Hsp15 is a ribosome-associated heat shock protein, and the version targeted here came from Alphaproteobacteria. Its site combined a helical face of mostly small or nonpolar side chains with neighbouring loops rich in arginine.

Target sequence: MTETQERQRIDKWLWFARMARTRSLAVALVAGGRVRLNGARVDAPGKGVKIGDVLTLNLPQGVRVARILGLPHRRGPAPEAAQCWLDLTGTAGPEDNSPGRGVDEDNADSTTLEM

Starting minibinder, 91 residues: HLSPEERLKRYTERMYELFKKENPELLKDFIRKMAEADRNGDEKLSDELDAELDKAIQKFVAKYGMTEKQFEEFILKLMDKLLQAVERALQ

Backbone model:
Amino acid sequence: MTETQERQRIDKWLWFARMARTRSLAVALVAGGRVRLNGARVDAPGKGVKIGDVLTLNLPQGVRVARILGLPHRRGPAPEAAQCWLDLTGTAGPEDNSPGRGVDEDNADSTTLEM
Amino acid sequence: HLSPEERLKRYTERMYELFKKENPELLKDFIRKMAEADRNGDEKLSDELDAELDKAIQKFVAKYGMTEKQFEEFILKLMDKLLQAVERALQ
Repeated sequence: MTETQERQRIDKWLWFARMARTRSLAVALVAGGRVRLNGARVDAPGKGVKIGDVLTLNLPQGVRVARILGLPHRRGPAPEAAQCWLDLTGTAGPEDNSPGRGVDEDNADSTTLEM
Repeated sequence: HLSPEERLKRYTERMYELFKKENPELLKDFIRKMAEADRNGDEKLSDELDAELDKAIQKFVAKYGMTEKQFEEFILKLMDKLLQAVERALQ
């Protein structure tokens, strides 16, 4: 039985999961060093991610932290995308200093996840 | 004279202003319609507007031949400014 877990390119995942509004932005975030994977900076847009990984996004609007729960095969509707990750931004994550905010799946709205 | 970082910053500012100059109707429509899409929860329209913007970005980047670093800085600046404009239009 293989122990290899399915992986997806981080730039595709960011776009499919609606963490980035456009493919160009998803690529730029990774290549620009704005994304950490399990605490380590990522600069290759093709880096593979898997379920259970934790992403930290350093956006102009603030830091977002998410645990990957699924690997969508398309950029589907926002409710579908929201099922693919757990928002950890309001928890005591390594790079999250936001006070008092709990996990909120409403933050998966594509209009609030850009940039 | 200018450091590489300062040259990149000036280049990015020039490209941002040039993108606005070359795409005035696209950006005006994007900001107005995206604010409406956000207000109404119209995800299909939001996706269409994002795709149209991305096409214009790719055409612009190809036209001017940006390096990878120039592309990264340009995209981050453009998206930051557009997000701010959409947020103002929501108010």

All structures and binding effects described here were predicted by computation, not measured.

At the start, binder helix 3 presented E43, D47 and D50 to target R18, R21 and R75, while its D54 and Q58 hydrogen-bonded to target S24. Binder helix 4 lay along target S24, L25, A28 and A31. Each candidate was made from, and compared with, the best design so far, called the template.

## Candidate 1

E68Q, L83R and E87K were together predicted to boost binding, and this candidate became the template. All three lay in binder helix 4. Q68 packed against target A31, whereas E68 had made no steady contact, but binder I75 lost its contact with target A28. Positions 83 and 87 had no stable partner before or after, so the contacts did not clearly explain the gain.

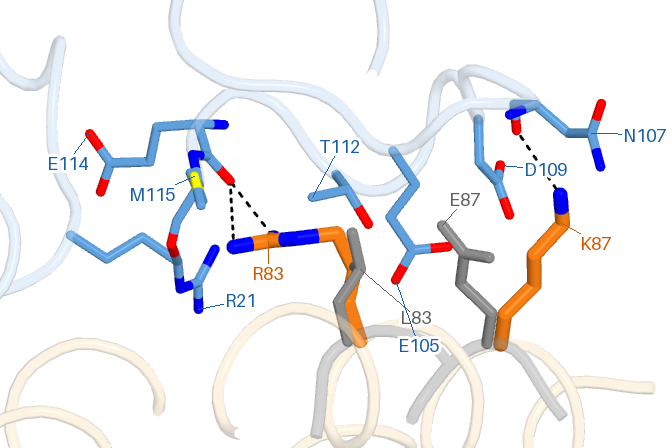
L83R and E87K near target R21, E114 and M115, with old side chains in gray, new ones in orange and target residues in blue. Dashes in these pictures mark polar contacts in a single prediction; some don't hold up in repeat predictions, and the text doesn't count them.

## Candidate 2

D50Y, Q68E and R83K were predicted to be strongly deleterious. In the template, D50 of helix 3 formed a salt bridge with target R21, Q68 touched target A31, and R83 had no steady partner. The candidate could not be placed reliably on the target. Exchanging a compact carboxylate for a bulky, neutral ring beside an arginine was a plausible cause.

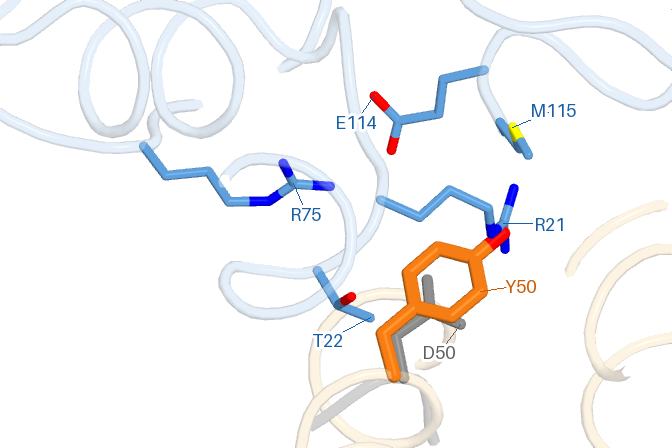
D50Y, overlaid on the template's pose, near target R21, T22 and R75.

## Candidate 3

The pair D54T and I75L was predicted to diminish binding sharply. Binder D54 had rested on target T22 and hydrogen-bonded to S24, while binder I75 had packed against target S24 and L25. No dependable complex emerged. Threonine lacks aspartate's charge and leucine branches differently from isoleucine, so either could have spoiled the fit around S24.

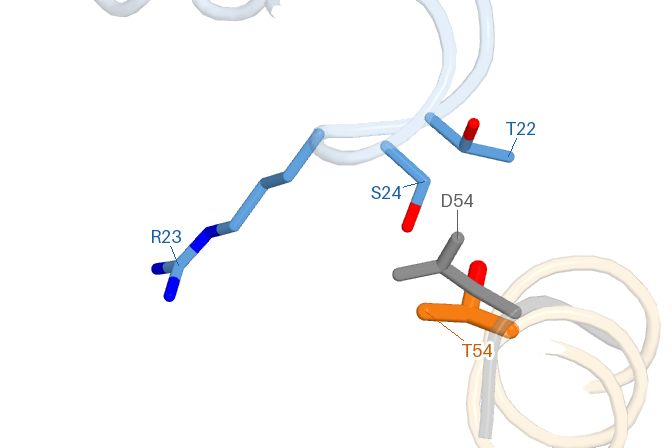
D54T, superimposed on the template's pose, with target T22, R23 and S24.

## Candidate 4

D80K and R83L, both in helix 4, were predicted to be neutral, and the template was kept. Binder D80 had grazed target Q61, and K80 only brushed target P60 and E114. Unlike R83, L83 packed against target R21. The binder also shifted, bringing its I75 onto target A28 but breaking the hydrogen bond from its S46 to target R21. These gains and losses may have cancelled.

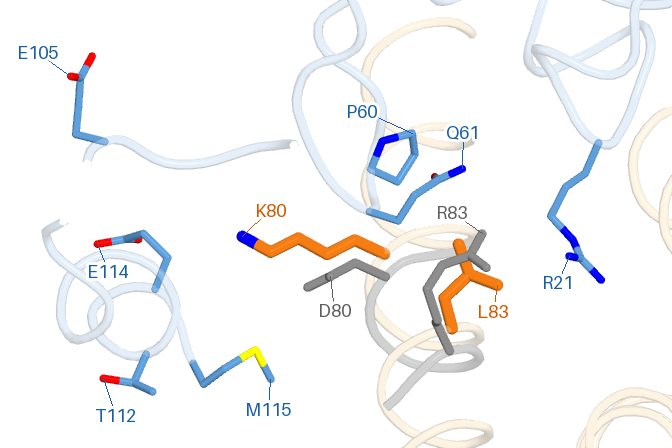
R83L and D80K with target R21, P60, Q61 and E114.

## Candidate 5

Combining D50V with Q84R was predicted to be highly deleterious. Binder Q84, in helix 4, had made no steady contact, whereas D50 had both packed against target R21 and paired with its charge. The new binding mode was uncertain. Valine is compact but cannot form a salt bridge, which suggested that position 50 needed charge as well as a suitable size, although Q84R could not be excluded as a cause.

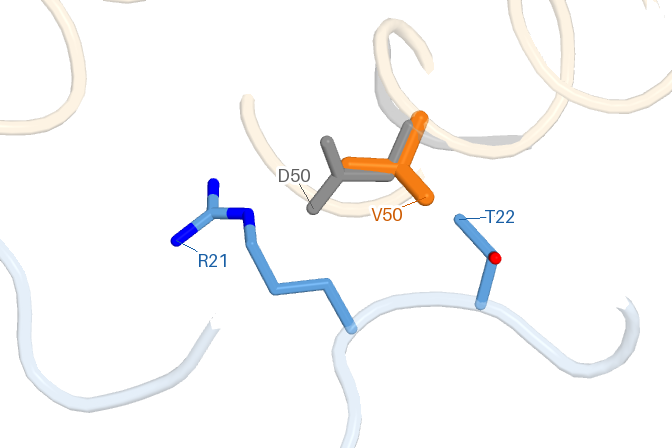
D50V, placed on the template's pose, beside target R21 and T22.

## Candidate 6

D47W, D50Y and E72G were predicted to diminish binding greatly. Binder D47 had bridged target R18 and R75, and D50 had bridged target R21. On helix 4, E72 had lain against target A28, A31 and G32. No reliable pose was found, plausibly because two large aromatic rings had replaced the charges complementing the arginines. Glycine may also have loosened helix 4.

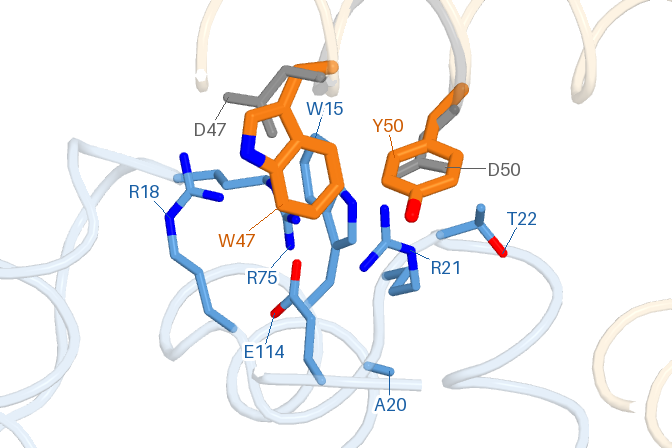
D47W and D50Y, overlaid on the template's pose, among target R18, R21 and R75.

## Candidate 7

Together, D50Y, Q58E and E72A were predicted to be severely deleterious. They altered the binder's salt bridge partner for target R21, a hydrogen bond partner for S24 and a side chain lying over A28, A31 and G32. The new contacts could not be assigned with confidence. D50Y had now fared poorly with three different sets of companions, making it the leading suspect.

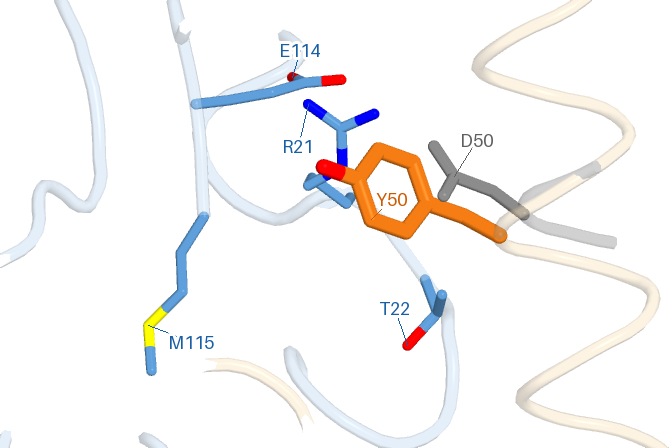
D50Y, superimposed on the template's pose, near target R21 and T22.

## Candidate 8

D47Q, D50E and R83E were predicted to diminish binding and were not retained. Binder Q47 lost the salt bridges to target R18 and R75. E50 kept its charge but left target R21 and merely grazed T22. In a shifted pose, binder E83 and D38 paired with R21 instead, and I75 reached target A28. Binder E43 no longer packed against target R18, and binder S46 lost its hydrogen bond to R21. New salt bridges apparently could not make up for the original arrangement.

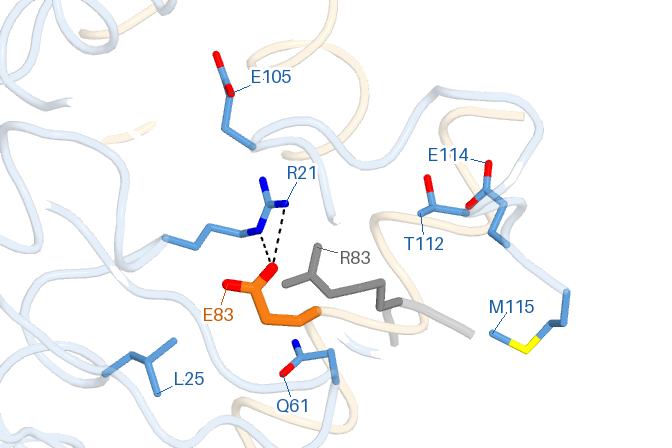
R83E with target R21, L25 and Q61.

## Candidate 9

The set E43A, E72F and I75S was predicted to be strongly deleterious. Binder E43, in helix 3, had formed a salt bridge with target R18, packed against R18, P77 and A78, and hydrogen-bonded to the A78 backbone. Binder E72 and I75 had covered the target helix. The candidate had no trustworthy pose, and each substitution offered a possible reason: alanine removed a polar anchor, phenylalanine added bulk, and serine gave up nonpolar surface.

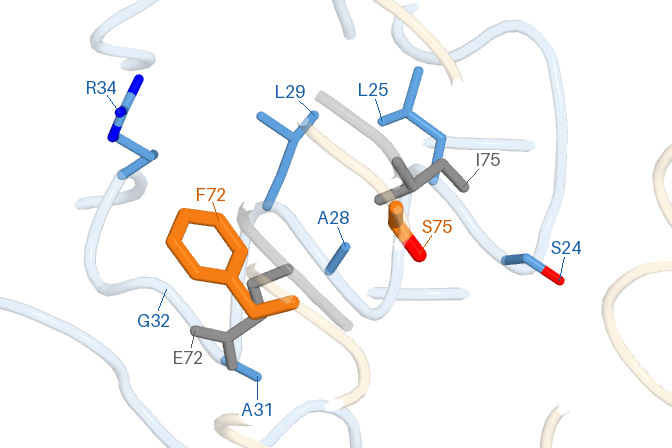
E72F and I75S with target S24, L25, A28, A31 and G32.

## Candidate 10

Q58Y with L76N was predicted to diminish binding substantially. Binder Q58 had hydrogen-bonded to target S24, and L76, in helix 4, had packed against target R34. The resulting complex was too uncertain to interpret. Polar asparagine was probably a poor replacement for leucine's hydrocarbon surface, though a rigid tyrosine might also have crowded S24.

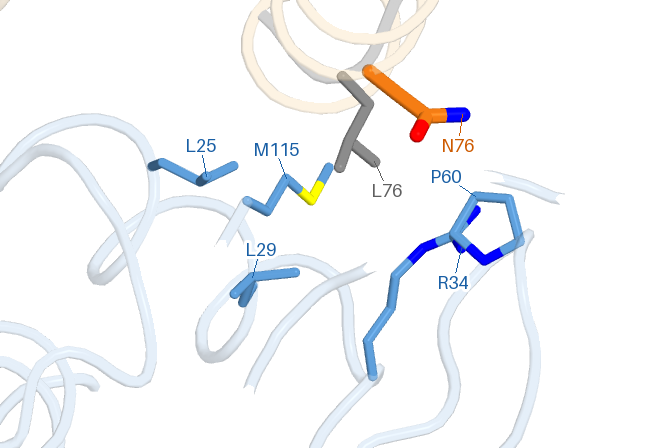
L76N, placed on the template's pose, near target L25, L29 and R34.

## Candidate 11

D38E, Q68G and F71A were predicted to boost binding greatly, giving a new template. In binder helix 2, D38 had grazed target T111, whereas the longer E38 lightly touched target R21. G68 gave up the contact with target A31, and A71 lost the ring's packing against target S24 and A28. Meanwhile, binder D50 gained packing against target T22, and binder I75 against A28. Smaller side chains may have let helix 4 settle more snugly, but no single substitution could be credited.

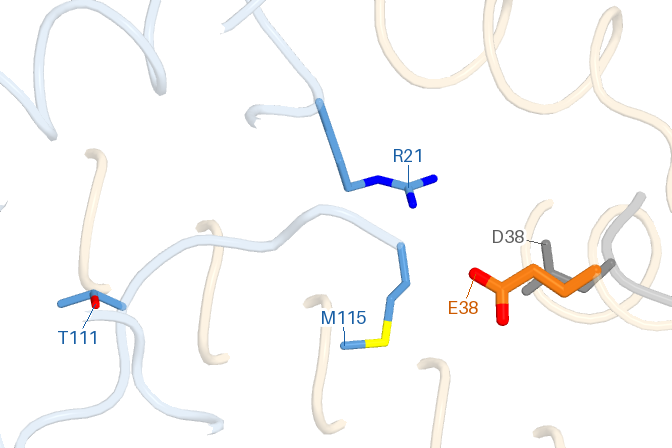
D38E with target R21, T111 and M115.

## Candidate 12

E38W, D54A and I75R were predicted to be highly deleterious. Binder E38 had been near target R21, D54 had engaged target T22 and S24, and I75 had covered target S24, L25 and A28. No convincing pose remained. Alanine could not supply the side-chain hydrogen bond, and a long, charged arginine probably suited the largely nonpolar patch poorly. Tryptophan also removed a negative charge near R21.

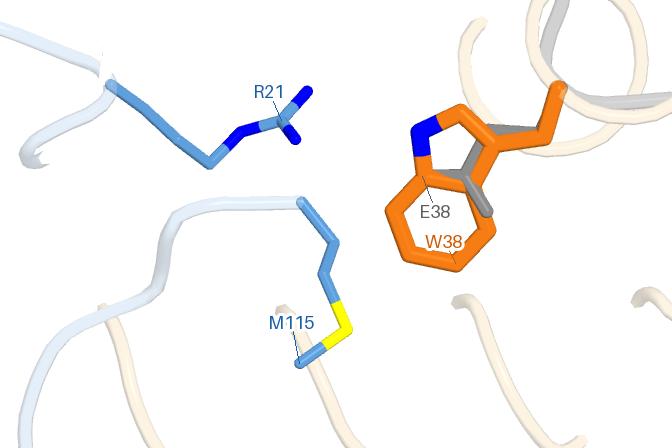
E38W, overlaid on the template's pose, with target R21 and M115.

## Candidate 13

Introducing D54A, L76I and K77H was predicted to diminish binding severely. Binder L76 had been nestled among target A28, L29 and R34, while K77 had no steady partner. The candidate's placement was unresolved. Removing the hydrogen bond from binder D54 to target S24 was again a likely cause, although the branching of isoleucine near the backbone might also have disturbed packing at position 76.

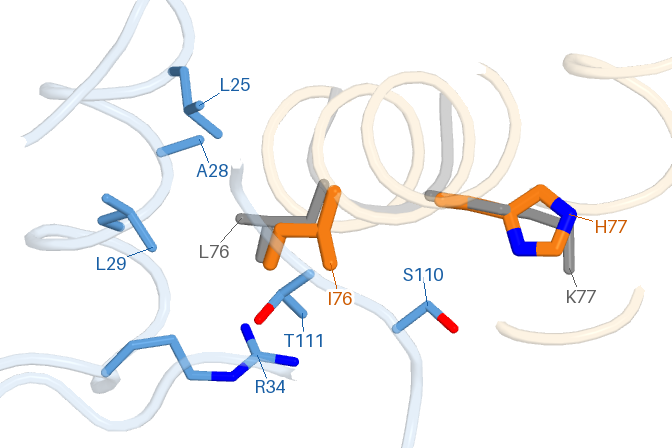
L76I and K77H, superimposed on the template's pose, near target A28, L29 and R34.

## Candidate 14

M34R, D50G and M79I were predicted to be strongly deleterious. In binder helix 2, M34 had only skimmed target R21, but R34 pressed a like charge against it. Binder G50 lost the salt bridge to that same arginine and scarcely reached target T22. Binder I79 packed against target L25, as methionine had. Although binder D54 gained hydrogen bonds to target T22 and the backbone of R23 and S24, replacing attraction with repulsion at R21 probably outweighed them.

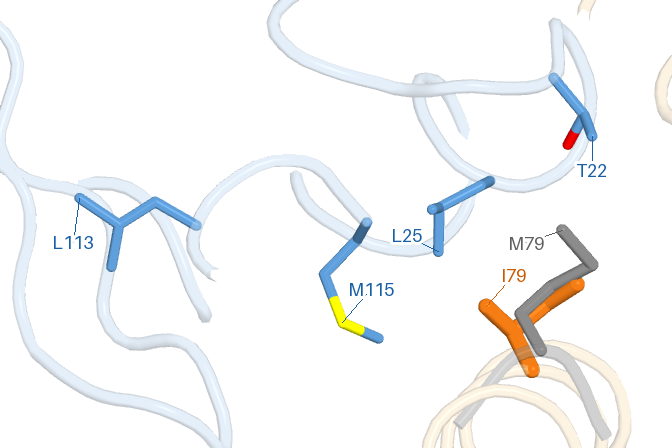
M79I with target T22, L25, L113 and M115.

## Candidate 15

Q58M and E72A were predicted to be beneficial, and both were carried forward. Binder M58 only brushed target S24, giving up glutamine's hydrogen bond, which therefore seemed dispensable. Binder A72 packed against target A28 and A31, as glutamate had. Alanine may have preserved this packing without the cost of holding a charge against a nonpolar surface, though the two substitutions were not tested separately.

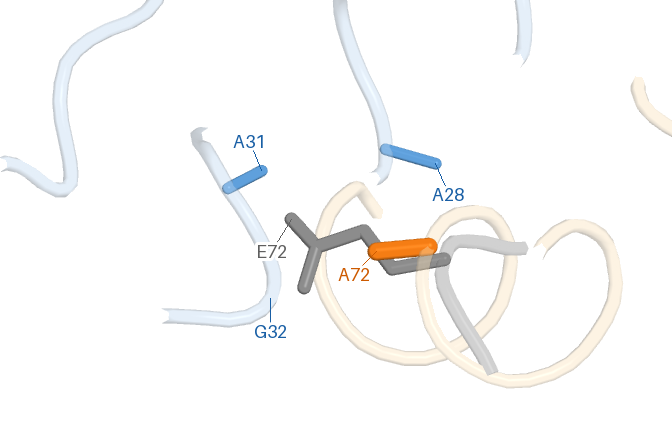
E72A facing target A28, A31 and G32.

## Candidate 16

M58Q, V61G and G68E were predicted to be neutral, leaving the template unchanged. Binder Q58 regained its hydrogen bond to target S24, and E68 packed against target A31, which glycine had not reached. Position 61, in helix 3, had no steady contact either way. Elsewhere, the template's salt bridge from E38 to target R21 was lost, perhaps offsetting the added contacts.

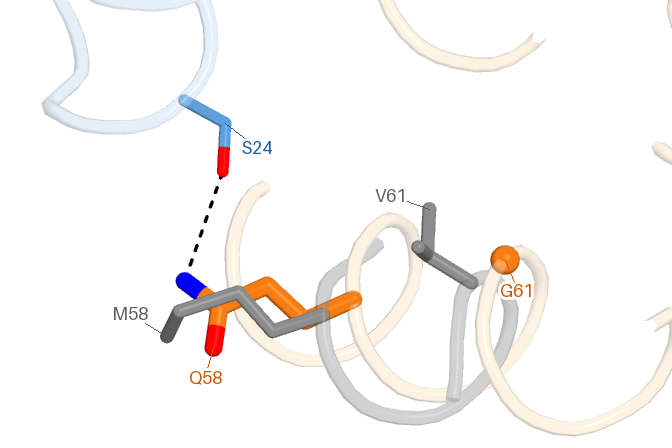
M58Q and V61G with target S24.

## The resulting design

Candidate 15 was the best overall and was predicted to bind far better than the start. It differed from that design by D38E, Q58M, E68G, F71A, E72A, L83R and E87K.

Final sequence: HLSPEERLKRYTERMYELFKKENPELLKDFIRKMAEAERNGDEKLSDELDAELDKAIMKFVAKYGMTGKQAAEFILKLMDKLRQAVKRALQ

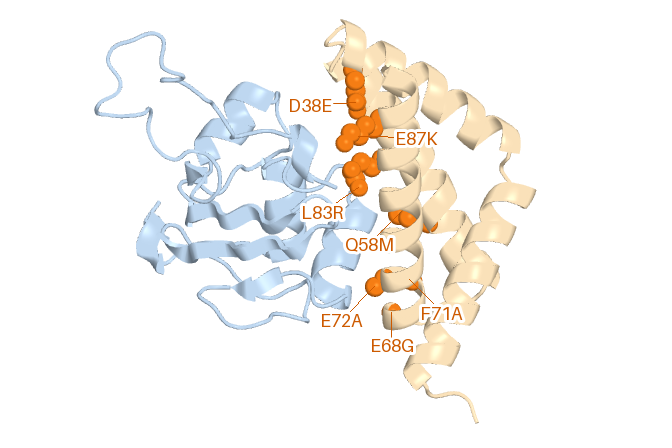
The final complex, with the target in pale blue, the binder in pale orange and side chains that differ from the start as orange spheres.

The predictions favored an acidic binder surface facing the target's arginine-rich loops. Binder E43 engaged target R18 and the A78 backbone, D47 bridged target R18 and R75, and D50 and E38 shared target R21. Binder D54 held target T22 and S24. Aspartate seemed especially well suited to positions 50 and 54, since every candidate replacing either fared worse, though always alongside other substitutions.

Against the target helix, the predictions favored nonpolar side chains of fitting size. Small binder A72 lay over target A28 and A31, I75 over S24, L25 and A28, L76 over A28, L29 and R34, and M79 against L25 and M115. At the edge, binder E73 paired with target R34, D80 touched target P60, and R83 met target Q61 and M115. Small residues were compatible with binder positions 68 and 71, and position 58 did not need a hydrogen bond.

The changes to avoid, by these predictions, were stripping the interface acids from helix 3, bringing positive charge against target R21, and placing polar or charged side chains at binder positions 75 and 76.